Shaping a minibinder against a TerB family protein

The target is a TerB family tellurite resistance protein from Flavobacteriales. Its site combines helices and adjoining loops, with hydrophobic side chains set among many acidic ones.

Target sequence: MSKSNKTIAGYHILMLLSTIDEDFDSRADNIIREYLSDESPFPLNLDQDLEEIINLESTELEKHFVSKVEDFYDDSTPEEREQFIEVAKKLIRADEDITDCENAFYKILLKTFRAKDQAQA

The starting binder has 68 residues in three helices: MKEEALERIRRALAEIFSSSSDPLHQQRRFLKLYMKVMNSPDISPELKEEAKEIFYAAFRFMRERSRQ

All structures and binding effects here are computed, and none has been checked by experiment. Each step is compared with the working design, the best so far, and its substitutions carry forward only if it improves on that design. Residues belong to the binder unless marked as the target's.

Step 1, D22E/F30L/R63H, is computed to be unfavorable. E22 preserves the salt bridge to target R33, but L30 loses contact with target I54, and H63 trades a salt bridge with target E51 for a hydrogen bond to target D47. Either loss could matter.

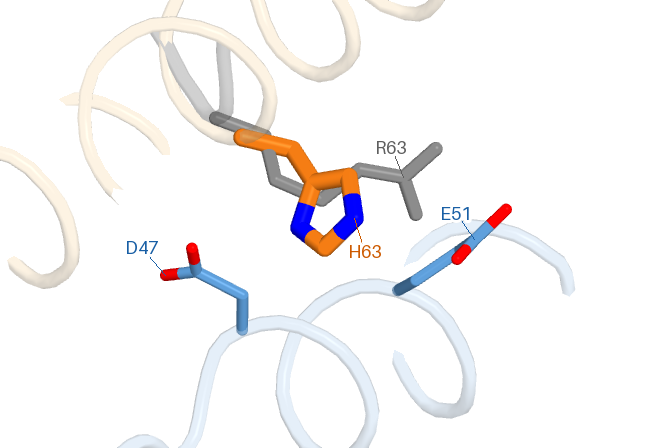
R63H near target D47 and E51, with the old side chain gray, the new one orange and target residues blue. In every panel, a dashed line is a polar contact in that particular model; the discussion ignores those that don't recur across predictions.

Step 2, P23Y/K52R/R63V/R67H, comes out ahead in the prediction and is kept. Y23 in helix 2 and H67 in helix 3 both hydrogen-bond to target D47 from previously idle positions. This may offset the salt bridges to target E57 and E51 lost at positions 52 and 63.

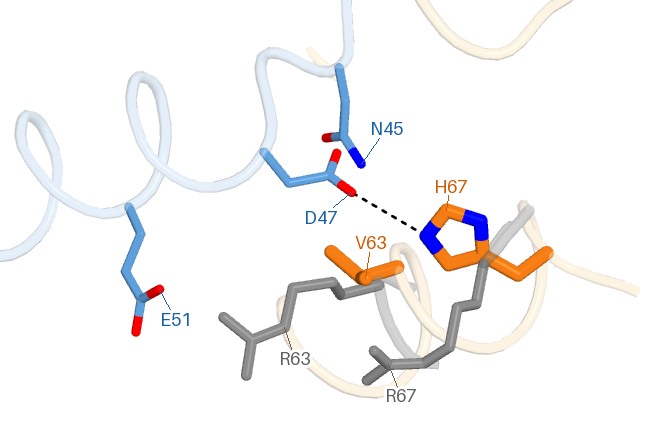
R63V/R67H beside target N45, D47 and E51.

Step 3, D22A/R28K/Y34F/M35Q, is predicted to weaken binding sharply. The variant cannot be placed reliably, so its contacts are unknown. It alters the salt-bridge partners of target R33 and D29, removes a hydroxyl bonded to the target backbone, and puts a polar amide where methionine lay against target T19 and L61.

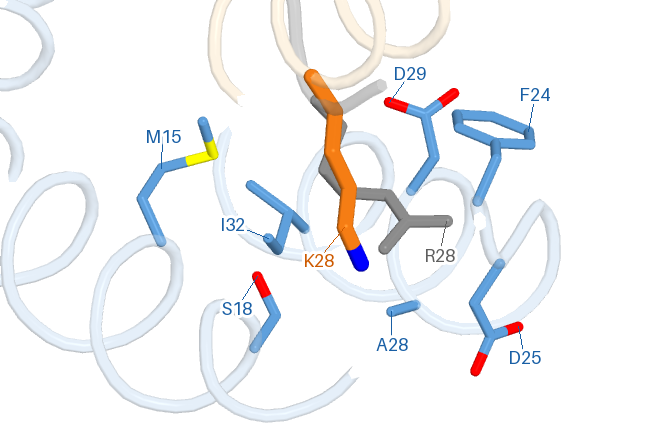
R28K with target M15, S18, D25 and D29.

Step 4, Y23H/Y34V/I54V/Y56L, leaves the prediction about level. H23 still hydrogen-bonds to target D47, and V34 and L56 still cover target I54, suggesting that the hydrogen bonds of Y34 and Y56 are dispensable. The binder's own position 54 stays off the interface.

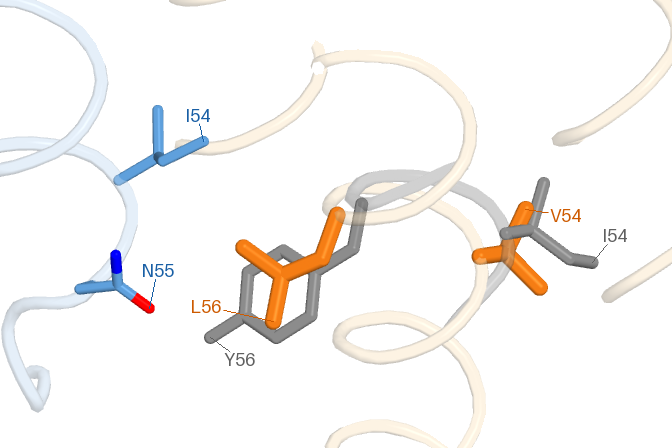
Binder Y56L/I54V with target I54 and N55.

Step 5, L24W/K32H, comes out behind in the prediction. W24 reaches target Y11 and L36 but leaves target I32. H32 keeps a bond to the backbone of target D21 and loses that to target D23. A flexible, charged lysine plausibly suits this acidic loop better.

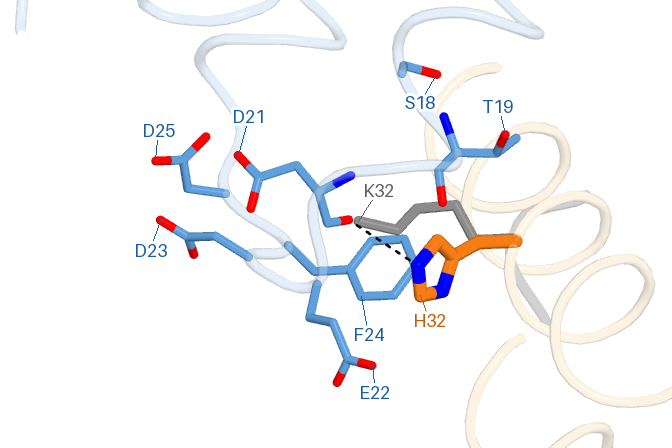
K32H beside target T19, D21, D23 and F24.

Step 6, Q27V/K32R/M35Q/R52M, is computed to be strongly unfavorable. No dependable binding arrangement emerges, so there are no new contacts to compare. As in step 3, M35Q makes the residue facing target L61 polar, which raises suspicion without isolating the cause.

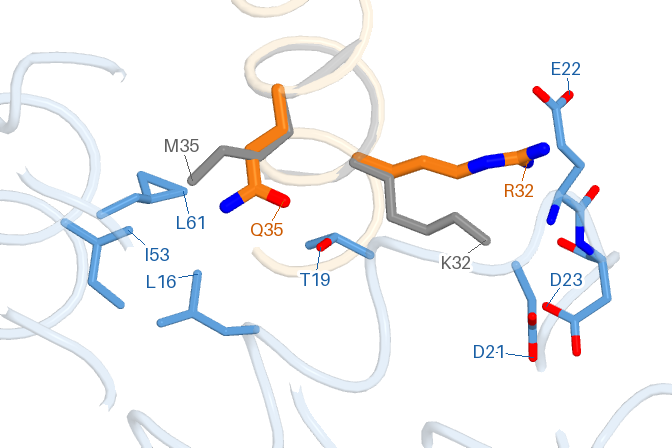
K32R/M35Q overlaid on the earlier design's pose, near target T19, D21, D23 and L61.

Step 7, E46S/Y56L/R60Y, makes little predicted difference. Y60 gains packing and a hydrogen bond with target E51, while L56 gives up the bond to target N55, so the effects may cancel. Position 46 does not engage the target.

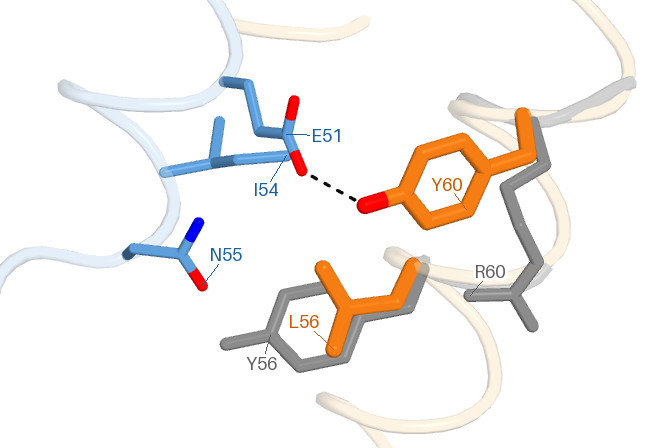
Y56L/R60Y with target E51, I54 and N55.

Step 8, R29M/Y34V/R60Y, is predicted to strengthen binding and becomes the working design. Where R29 had no stable contact, M29 rests on target F24, a natural pairing of methionine with an aromatic ring. V34 drops a backbone bond but still touches target I54, and Y60 bonds to target E51. Those latter substitutions appeared in neutral steps, making R29M a likely, though unisolated, contributor.

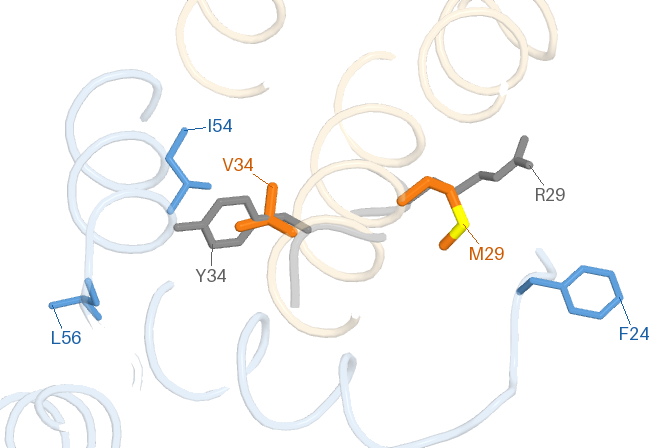
R29M/Y34V near target F24, I54 and L56.

Step 9, R28K/K32H/R52L, falls behind in the prediction. K28 retains the salt bridge to target D29 but loses arginine's bond to the backbone of target D25. H32 shifts its backbone bonding from target S18 and D21 to target T19. L52 forfeits the backbone bonds and the salt bridge to target E57 that R52 makes in this working design.

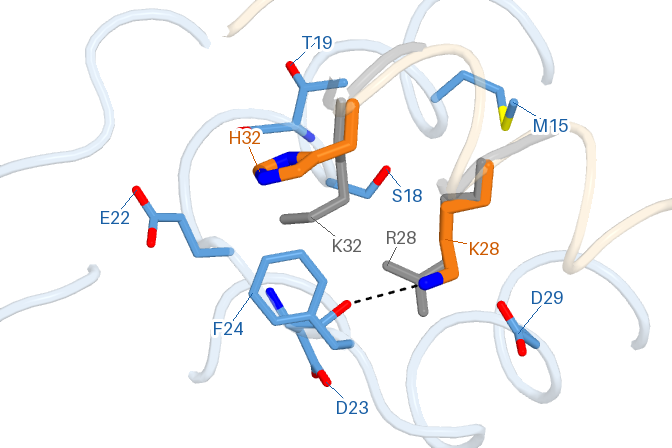
R28K/K32H with target S18, T19, F24 and D29.

Step 10, F30I/M35L/F59M, is predicted to weaken binding greatly. I30 only grazes target I54, and M59 no longer reaches target D47, while L35 keeps methionine's partners. Neighboring Y60 also loses its bond to target E51. The broad F59 ring may help seat helix 3, though the other substitutions could share the blame.

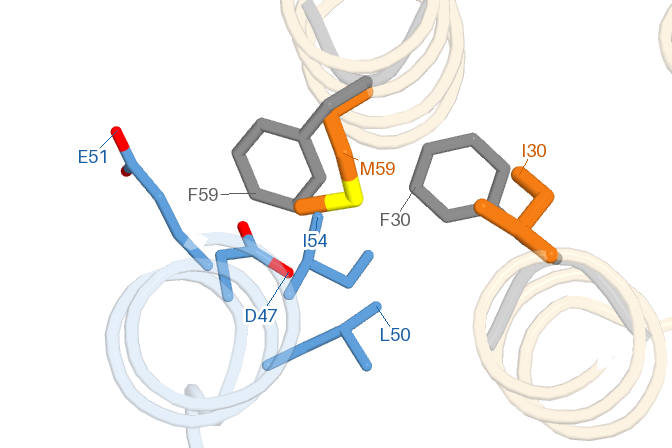
F30I/F59M beside target D47, L50, E51 and I54.

Step 11, F30L/Y56L, is computed to be favorable and carries forward. L30 maintains contact with target I54, and L56 exchanges a hydrogen bond to target E51 for packing against target I54 and N55. Both substitutions appeared earlier without a gain, so their value seems to depend on their company, perhaps including the smaller V34.

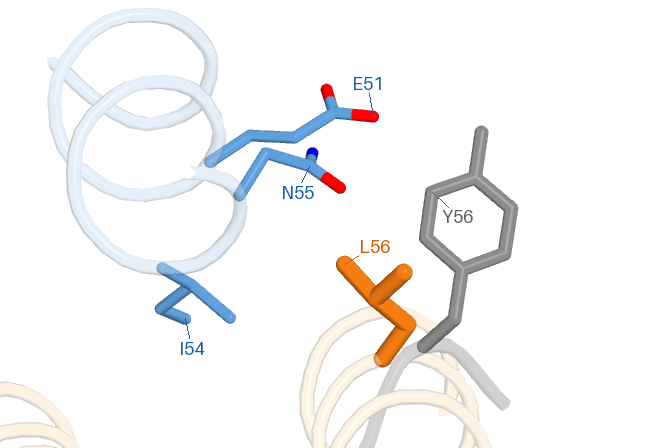
Y56L near target E51, I54 and N55.

Step 12, H25I/R28Y, comes out far behind in the prediction. Both new side chains touch the target, but the hydrogen bond and salt bridge to target D29 disappear, along with the bond to the backbone of target D25. Covering a carboxylate while removing its polar partners is probably costly.

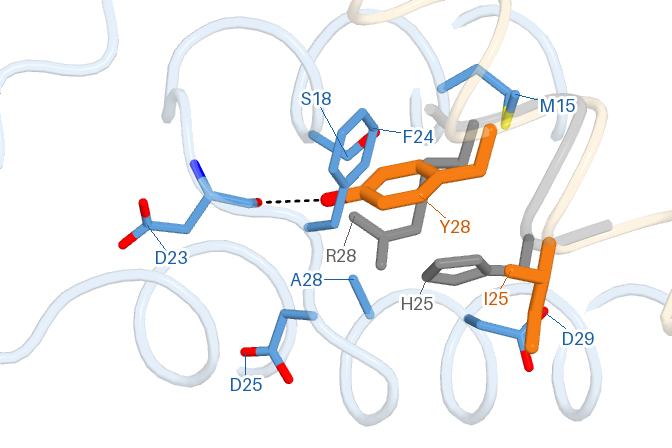
H25I/R28Y with target S18, F24, D25 and D29.

Step 13, M1S/A5F/A58G, comes out ahead in the prediction and is adopted. These positions, at the N terminus and in helices 1 and 3, make no lasting target contact before or after, so the contacts do not explain the gain.

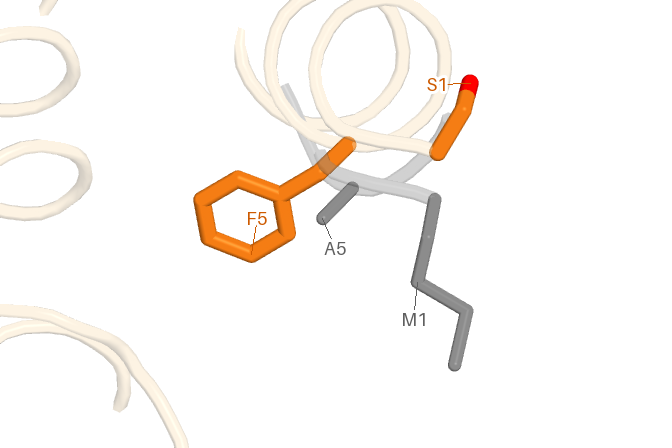
M1S/A5F, with no target residue close enough to draw.

Step 14, Q27Y/N39W, is computed to be highly unfavorable. Y27 replaces a hydrogen bond to target Y11 with one to target D47, and W39 lies against target L61 and F105. Despite the added contacts, these bulky rings may fit poorly along helix 2.

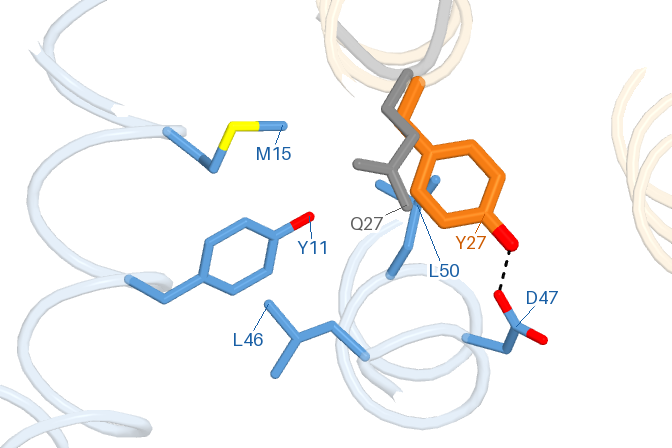
Q27Y beside target Y11, D47 and L50.

Step 15, S40D/D42S/R52L, is roughly neutral in the prediction. Loop positions 40 and 42 remain off the interface. L52 touches target I54 but surrenders the backbone bonds and salt bridge to target E57, suggesting that this polar network matters less than it appears to.

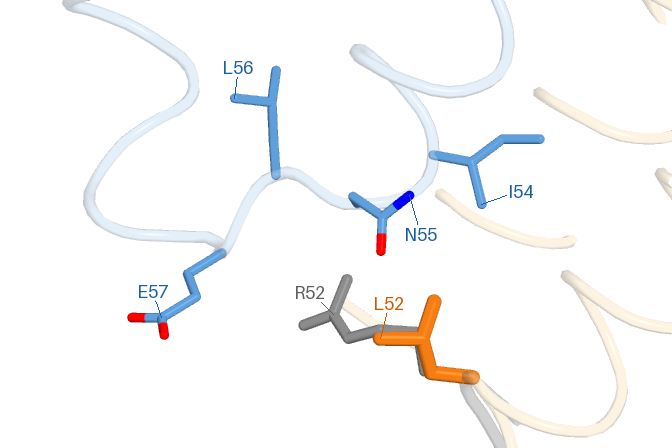
R52L with target I54, N55, L56 and E57.

Step 16, R28K/L30F/R52L, is predicted to weaken binding. K28 keeps arginine's polar partners but loses its packing on target M15 and A28. F30 still meets target I54, which L52 only brushes. Since R52L was tolerated in step 15, positions 28 and 30 are the likelier causes.

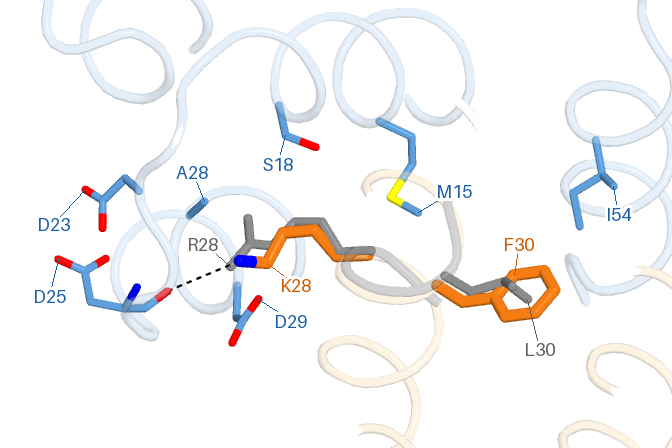
R28K/L30F near target M15, A28, D29 and I54.

The best design overall is that of step 13, which also carries the substitutions of steps 2, 8 and 11. It comes out far ahead of the start in the prediction, with a confidently modeled interface.

Final sequence: SKEEFLERIRRALAEIFSSSSDYLHQQRMLLKLVMKVMNSPDISPELKEEAREIFLAGFYFMVERSHQ

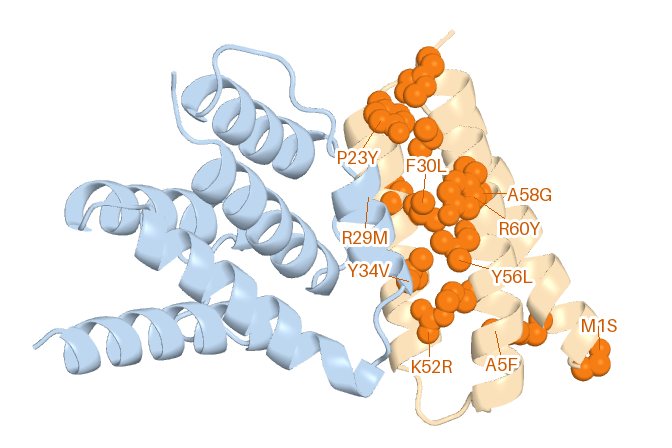
The final complex, with the target pale blue, the binder pale orange and side chains that differ from the start as orange spheres.

The predictions favor a binder whose helix 2 supplies polar partners for the target's acidic loop region: R28 and H25 for target D29, and K32 for the backbone of target S18 and D21. Every set replacing R28 or K32 fares worse, even with charge preserved, although neither is changed alone.

They also favor moderate-sized hydrophobic side chains: L30, V34 and L56 around target I54, M29 on target F24, and M35 on target T19 and L61. L31, never varied, sits centrally against target M15 and L50. The aromatic F59 spans the helix bearing target D47 and E51, whose carboxylates take hydrogen bonds from Y23 and Y60.

On the evidence of these grouped substitutions, the predictions argue against removing the polar partners of target D29, replacing M35 or F59, and putting large rings at positions 27 and 39 together.